Designing a minibinder against gamma-glutamylcyclotransferase

The target is gamma-glutamylcyclotransferase from Sternorrhyncha.

Target sequence: MSSVFLYFAYGSNLFAERIHANNPTAIRKGIGKLNGYRLDFGYHSKKWNGSVATIVPDPDSHVWGAVWEVDITDIPNLDRQEGVGSKIYDVVYVSPEMPSKGTVTCRCYQLCDLPPKITDGAVPENRKPSLLYLSIILRGAEQSQLPNYYIQQLQKIQHNGWDDKSNIGTQKFMLED

Starting binder sequence: MNALIKELIDYFKTRKLNHRQLKKLAVFIVNQAQTGDYTPKDRKALAKLLYKVVIAYKKAKKQ

Predicted complex (target, then binder):
């Protein structure tokens, strides 16, 4: 019998199909609000052809995410998926507030090199997620039932239009039946 | 030894954690100890780690 731990996901692992590909034990326990952090994008990923999500300390901001319960035997898979050995993301522990359960402390992943805040409105191309990557985040946010205002904020994130199916500029979220 | 406990020990030993990070790690360990199904040996290891993390937290908070 294996022990479990809590994992806070705010990026592509919001989407059950994404997280279950390498972490089949994951069970969504609800959503959590992580105060004192902002969602941002950095590190250009060749796999995603764009920047990837991170949390960055920011006292006036918050991040919503899913709280997953994961079997400890999936730790190597989760760390591999996050590139911990390659120093892309590292492990942090954070304490999001779940609306019905209060504050919980979770294993979480954060970019080793945190992006600076963009304050002048122009998002550099190398700071944009791909359309594919953002689409997975949006689908996971809907699945997790993150607050509508937050999903609307995610929908406004500037992206670089890249999609591995060559349908650049078309949002997969709008095409899903 | 339990894989999560080995990871927590390695995490504590290999990172330079500030007092806020140490507090969150301590809380995570307490929650694991209260809810996990650990062998007596693994529970002892977890308690030993928690003690070290709390000591480090107190030192870091003082600075």
């Amino acid at each position: 019998m294996s022990s479990v731990f809590l994992y806070f996901a705010y990026g592509s692992n919001l989407f059950a199909e994404r997280i279950h590909a390498n972490n089949p034990t994951a069970i969504r326990k609800g959503i959590g609000k992580l105060n004192g952090y902002r969602l941002d994008f950095g590190y250009h990923s060749k796999k995603w052809n764009g920047s990837v999500a991170t949390i960055v300390p920011d006292p006036d901001s918050h991040v919503w995410g899913a709280v997953w319960e994961v079997d400890i035997t999936d730790i190597p898979n989760l760390d591999r998926q996050e590139g911990v050995g390659s120093k892309i993301y590292d492990v942090v522990y954070v304490s999001p507030e779940m609306p019905s359960k209060g504050t919980v402390t979770c294993r979480c992943y954060q970019l080793c090199d945190l992006p600076p805040k963009i304050t002048d409105g122009a998002v550099p191309e190398n700071r944009k997620p791909s359309l594919l990557y953002l689409s997975i985040i949006l689908r996971g946010a809907e699945q997790s039932q993150l607050p509508n205002y937050y999903i609307q904020q995610l929908q406004k994130i500037q992206h670089n239009g890249w999609d591995d199916k060559s349908n650049i500029g078309t949002q997969k979220f709008m095409l899903e039946d | 030894m339990n894989a999560l406990i080995k990871e927590l020990i390695d995490y504590f030993k290999t990172r330079k954690l500030n007092h806020r990070q140490l507090k969150k790690l301590a809380v995570f360990i307490v929650n694991q100890a209260q809810t996990g199904d650990y062998t007596p040996k693994d529970r002892k290891a977890l308690a030993k780690l928690l003690y070290k993390v709390v000591i480090a937290y107190k030192k870091a908070k003082k600075q």

Every structure and every effect on binding described here is a model's prediction, not a measurement.

1. The first mutation is Lys24Tyr, in helix 2 of the binder. The model cannot place the starting design reliably on the target, so Lys24 has no assignable contacts. Predicted affinity is essentially unchanged, and the starting design remains the baseline, the best design so far. The variant's placement is also uncertain, suggesting that an aromatic ring here is not enough to establish an interface.

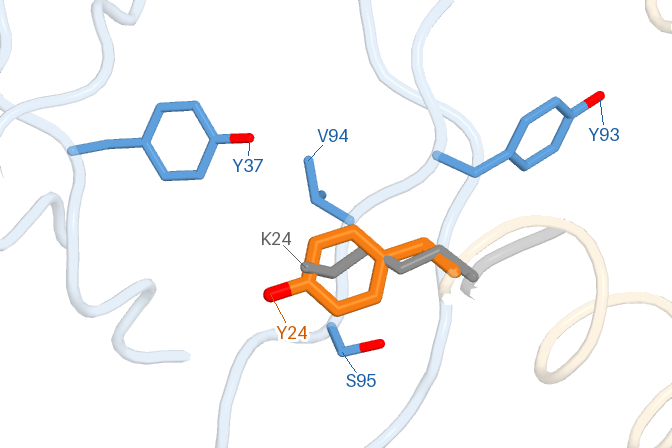
Lys24Tyr with target Tyr37, Tyr93, Val94 and Ser95, showing the old side chain in gray, the new one in orange and target residues in blue. Here and below, any dashes link polar atoms that lie close in one sampled model; a bond that most other predictions lack is treated as absent in the text.

2. Asn31Gln lengthens an amide side chain in helix 2, where Asn31 likewise has no defined partners. The variant is predicted to bind far more tightly and becomes the baseline. The binder now has a definite position, with Gln31 resting against target Thr105 and hydrogen bonding to its backbone. The extra methylene probably brings the amide within reach of that backbone.

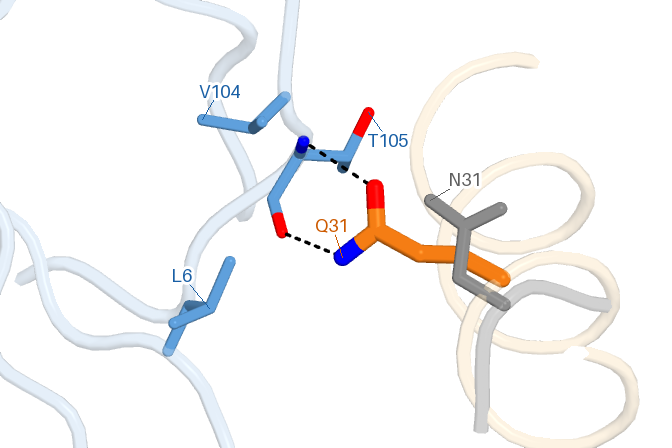
Asn31Gln with target Leu6, Val104 and Thr105.

3. Arg15Asn replaces a binder loop residue that forms a salt bridge with target Asp90. Predicted affinity falls, so Arg15 stays. Asn15 makes no consistent contact with the target, presumably because it has neither the reach nor the positive charge to pair with the carboxylate.

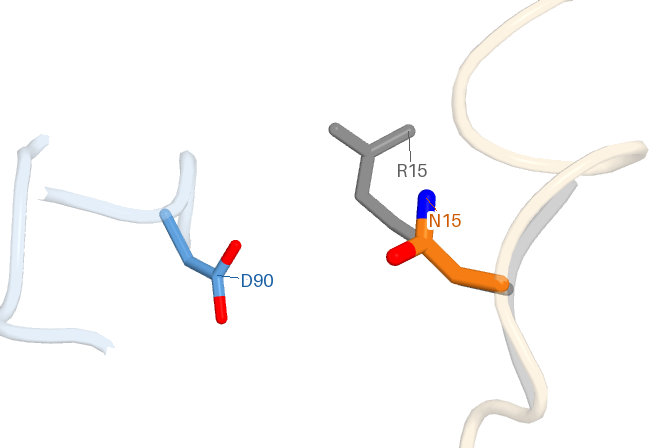
Arg15Asn with target Asp90.

4. Tyr11Phe removes a hydroxyl from helix 1. Binder Tyr11 lies against target Val91 and Tyr93 and hydrogen bonds to the Val91 backbone. This variant is expected to be a weaker binder and is set aside. Phe11 keeps the same packing partners but loses the hydrogen bond, which implies that the hydroxyl adds something the ring alone cannot supply.

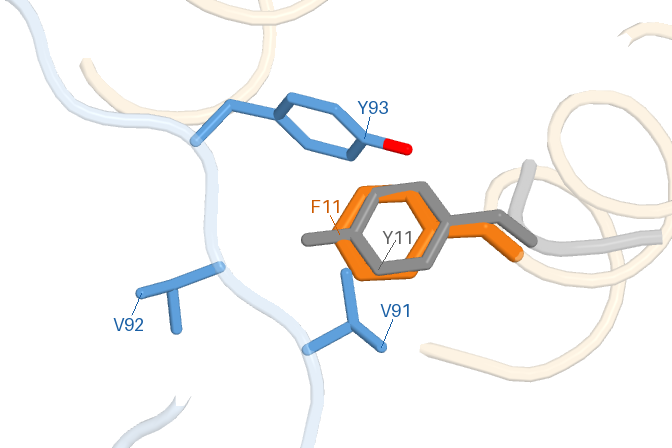
Tyr11Phe with target Val91, Val92 and Tyr93.

5. Glu7His alters a helix 1 residue that lies against target Arg107 and forms a salt bridge with it, close to the like charge of target Asp79. By the model, the variant is far less likely to bind, and the baseline stands. No reliable binding arrangement remains. A mostly neutral histidine should ease repulsion from Asp79, so losing the attraction to Arg107 appears to matter more.

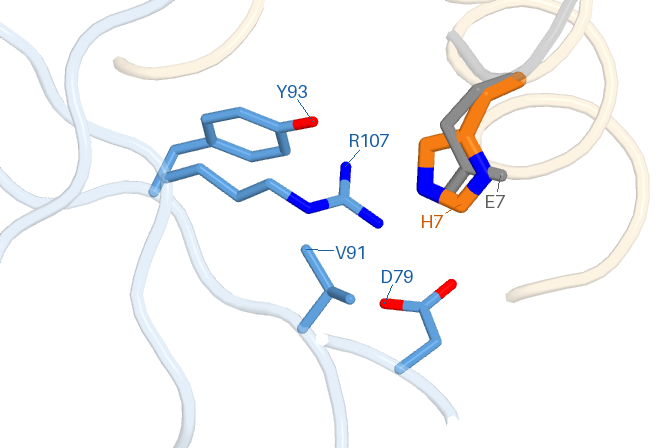
Glu7His superimposed on the baseline complex, with target Asp79, Val91, Tyr93 and Arg107.

6. Phe28Val puts a small, branched side chain in helix 2, where the binder's phenyl ring contacts target Tyr93, Thr105 and Cys106. Predicted affinity falls sharply, and Phe28 is retained. The model can no longer settle on a position for the binder. Valine is hydrophobic but probably too short to cover this patch, and it is also less suited to a helix.

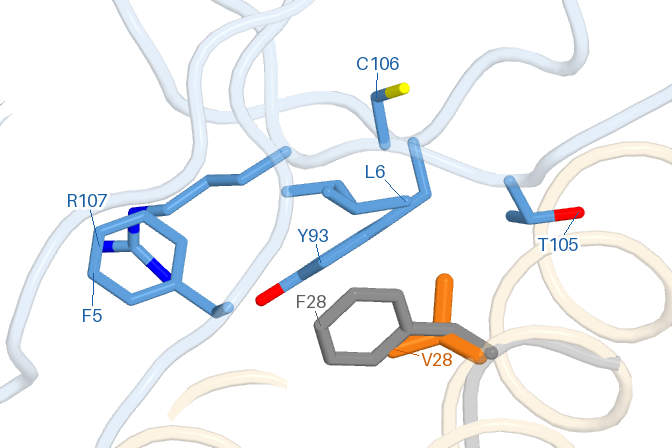
Phe28Val overlaid on the baseline complex, with target Phe5, Leu6, Tyr93, Thr105, Cys106 and Arg107.

7. Leu8Phe enlarges a helix 1 side chain that sits against target Tyr93. The variant underperforms in silico and is not kept. Phe8 still touches Tyr93, so the contacts alone do not explain the loss; the larger, flat ring may simply fit less well than leucine.

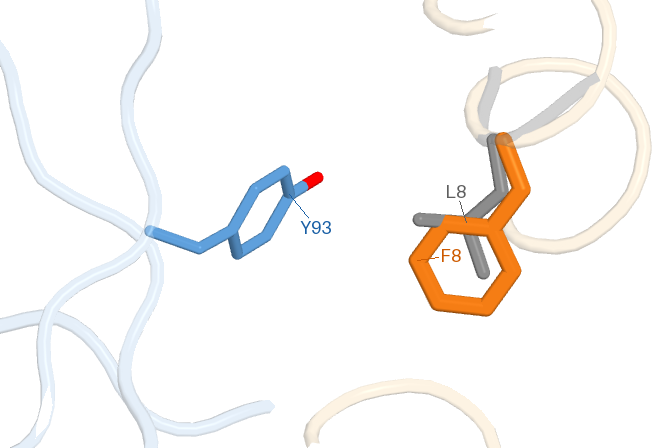
Leu8Phe with target Tyr93.

8. Asn2Glu adds a negative charge near the binder's amino terminus, where Asn2 only grazes target Ile72. The variant is predicted to bind more weakly, so Asn2 remains. Glu2 makes fuller contact with Ile72, but elsewhere binder Asp37 loses its contact with target Met1. That loss, or the cost of placing a charge beside a hydrophobic residue, may outweigh the local gain.

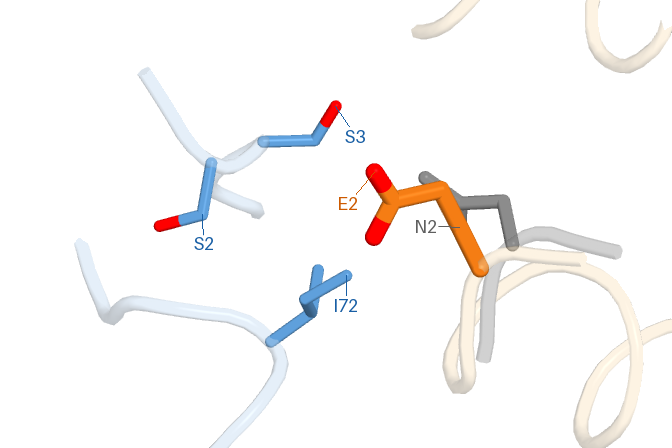
Asn2Glu with target Ser2, Ser3 and Ile72.

9. Leu8Ala trims the binder leucine that meets target Tyr93 down to a methyl group. The result is expected to be a much weaker binder, and the baseline is unchanged. Its placement on the target becomes uncertain. Since alanine favors helices, lost hydrophobic contact is a likelier cause than a disrupted helix.

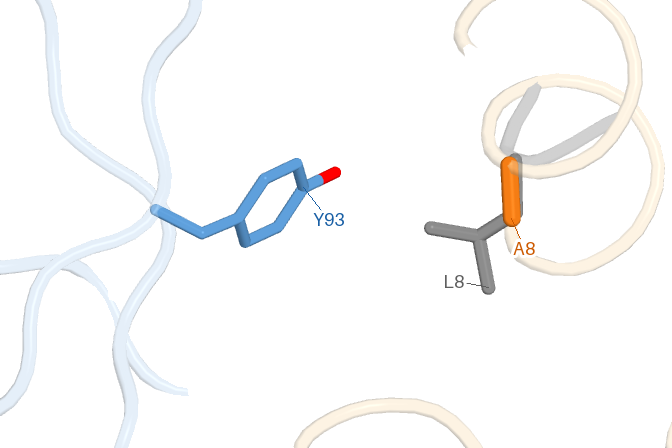
Leu8Ala superimposed on the baseline complex, with target Tyr93.

10. Leu8Met exchanges the same leucine beside target Tyr93 for an unbranched side chain of similar size. Predicted affinity falls steeply, and Leu8 is kept. Again the model finds no dependable arrangement for the complex. Taken with the phenylalanine and alanine trials, this suggests that the site depends on leucine's particular branched shape as well as its hydrophobicity.

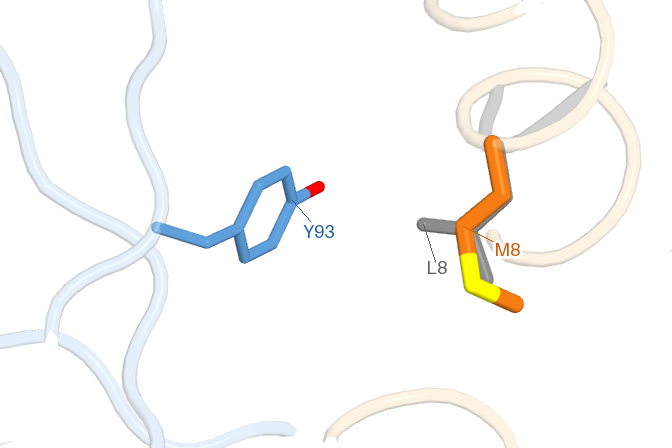
Leu8Met overlaid on the baseline complex, with target Tyr93.

11. Glu7Asp shortens the acidic binder residue that leans on and pairs with target Arg107, near target Asp79. The variant outperforms the baseline in silico by a wide margin and replaces it. Asp7 keeps the salt bridge and remains near Asp79, but no longer packs against Arg107. No added contact explains the gain, though a shorter chain may give up less freedom of motion in forming the bridge.

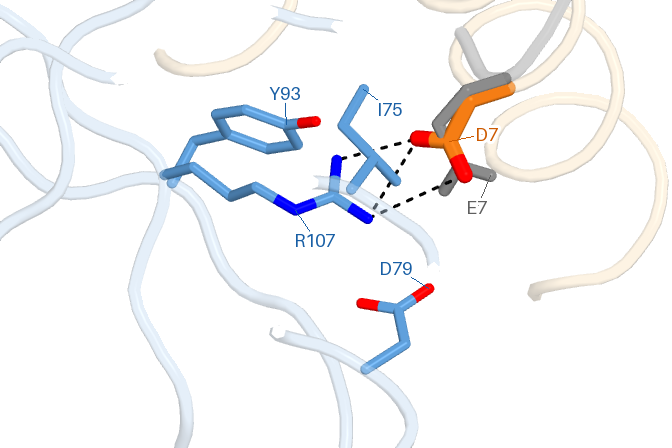
Glu7Asp with target Ile75, Asp79, Tyr93 and Arg107.

12. Phe28Tyr adds a hydroxyl to the binder ring that rests on target Tyr93, Thr105 and Cys106. The model rates this variant less likely to bind, so it is dropped. The binder sits differently on the target, and Tyr28 has no persistent partner. The original site may be unable to accommodate the hydroxyl's bulk or satisfy its hydrogen bonding.

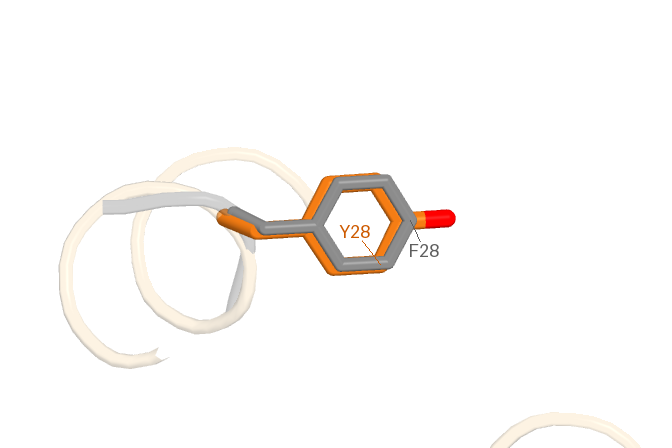
Phe28Tyr with the baseline binder superimposed on the variant's position, and no target residues drawn.

13. Ala3Ile places a larger hydrophobic group at the start of helix 1, where Ala3 makes only glancing contact with target Ile72. Predicted affinity rises, and the mutation joins the baseline. Ile3 fits against target Ile72 and Pro76, probably burying nonpolar surface that a methyl group leaves exposed.

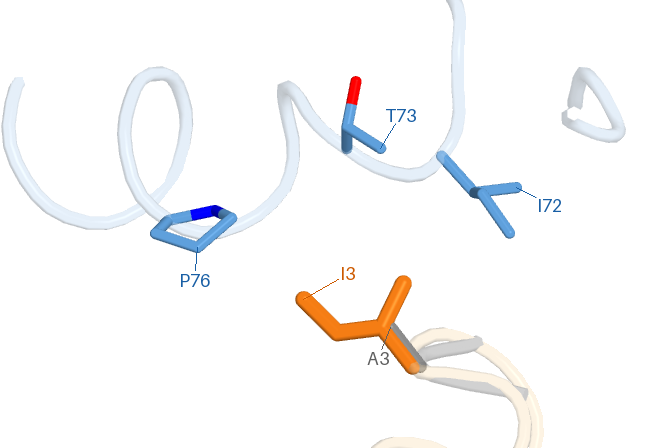
Ala3Ile with target Ile72, Thr73 and Pro76.

14. Lys24Asp reverses a charge in helix 2. In the current baseline, Lys24 lies along target Tyr93 and Ser95 and hydrogen bonds to Ser95. The variant is predicted to bind about as tightly, and the baseline keeps its lysine. Asp24 still touches Tyr93 but loses Ser95, suggesting that neither that hydrogen bond nor the positive charge contributes much.

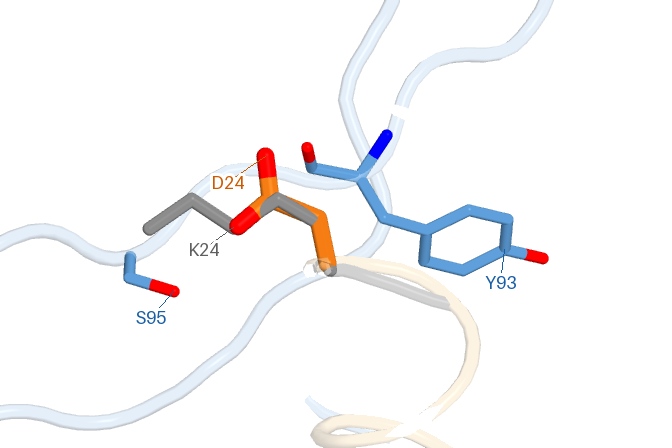
Lys24Asp with target Tyr93 and Ser95.

15. Asp7Glu restores the longer acid, now with binder Ile3 present. Asp7 forms a salt bridge with target Arg107 and sits near target Asp79. The variant is predicted to bind more weakly, so Asp7 stays. Glu7 keeps the bridge, remains near Asp79 and adds contact with target Ile75. The contacts do not account for the decline, but it agrees with trial 11 in pointing to a preference for the shorter acid.

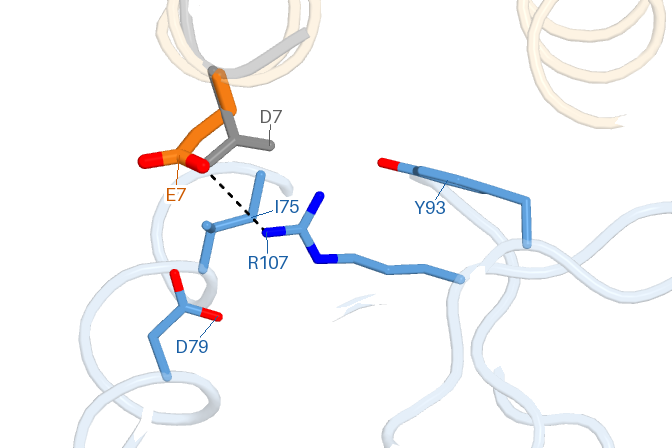
Asp7Glu with target Ile75, Asp79, Tyr93 and Arg107.

16. Phe28Ser substitutes a small polar group for the binder ring that covers target Tyr93, Thr105 and Cys106. The variant underperforms greatly in silico and is discarded. The binder no longer has a well-defined position. As with valine, removing the ring probably leaves this patch uncovered.

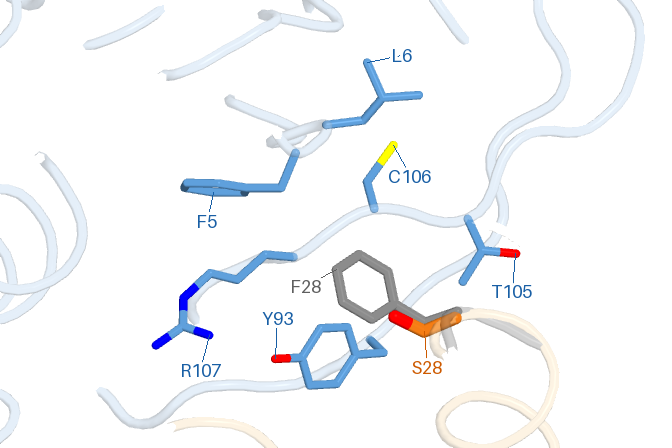
Phe28Ser superimposed on the baseline complex, with target Phe5, Leu6, Tyr93, Thr105, Cys106 and Arg107.

The best design overall carries Ala3Ile + Glu7Asp + Asn31Gln. It is expected to be a far stronger binder than the starting design, and its interface is modelled with confidence.

Final binder sequence: MNILIKDLIDYFKTRKLNHRQLKKLAVFIVQQAQTGDYTPKDRKALAKLLYKVVIAYKKAKKQ

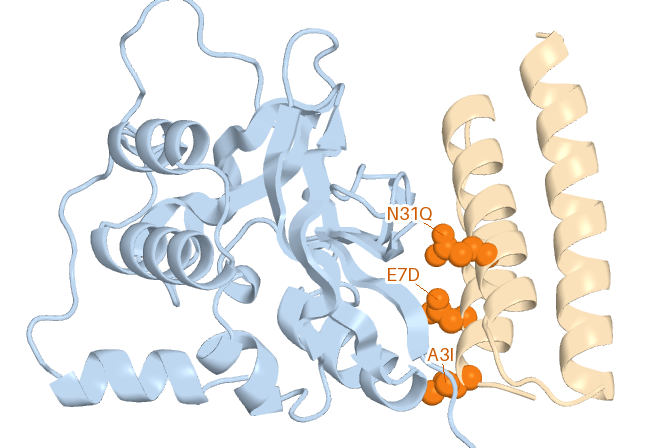
The whole final complex, with the target in pale blue, the binder in pale orange and side chains that differ from the start as orange spheres.

The predictions favor a binder whose first two helices combine closely fitted hydrophobic groups with hydrogen bonds to the target's strand backbone. Binder position 8 prefers leucine against target Tyr93, and position 28 prefers phenylalanine across target Tyr93, Thr105 and Cys106. A larger hydrophobic residue, isoleucine, suits position 3 beside target Ile72 and Pro76. For the backbone hydrogen bonds, the model favors tyrosine at position 11, reaching target Val91, and glutamine at position 31, reaching target Thr105. Binder Leu4, Leu25, Val27 and Gln32 also make contact, but their preferences are untested.

The favored charges complement the target: aspartate at binder position 7 for target Arg107, and arginine at position 15 for target Asp90. Position 24 is more permissive, accepting lysine or aspartate. The predictions argue against removing either salt bridge, lengthening the acid at position 7, dropping the hydroxyl at position 11 or placing glutamate at position 2. They also discourage substitutions at positions 8 and 28, where even chemically similar replacements lower predicted affinity.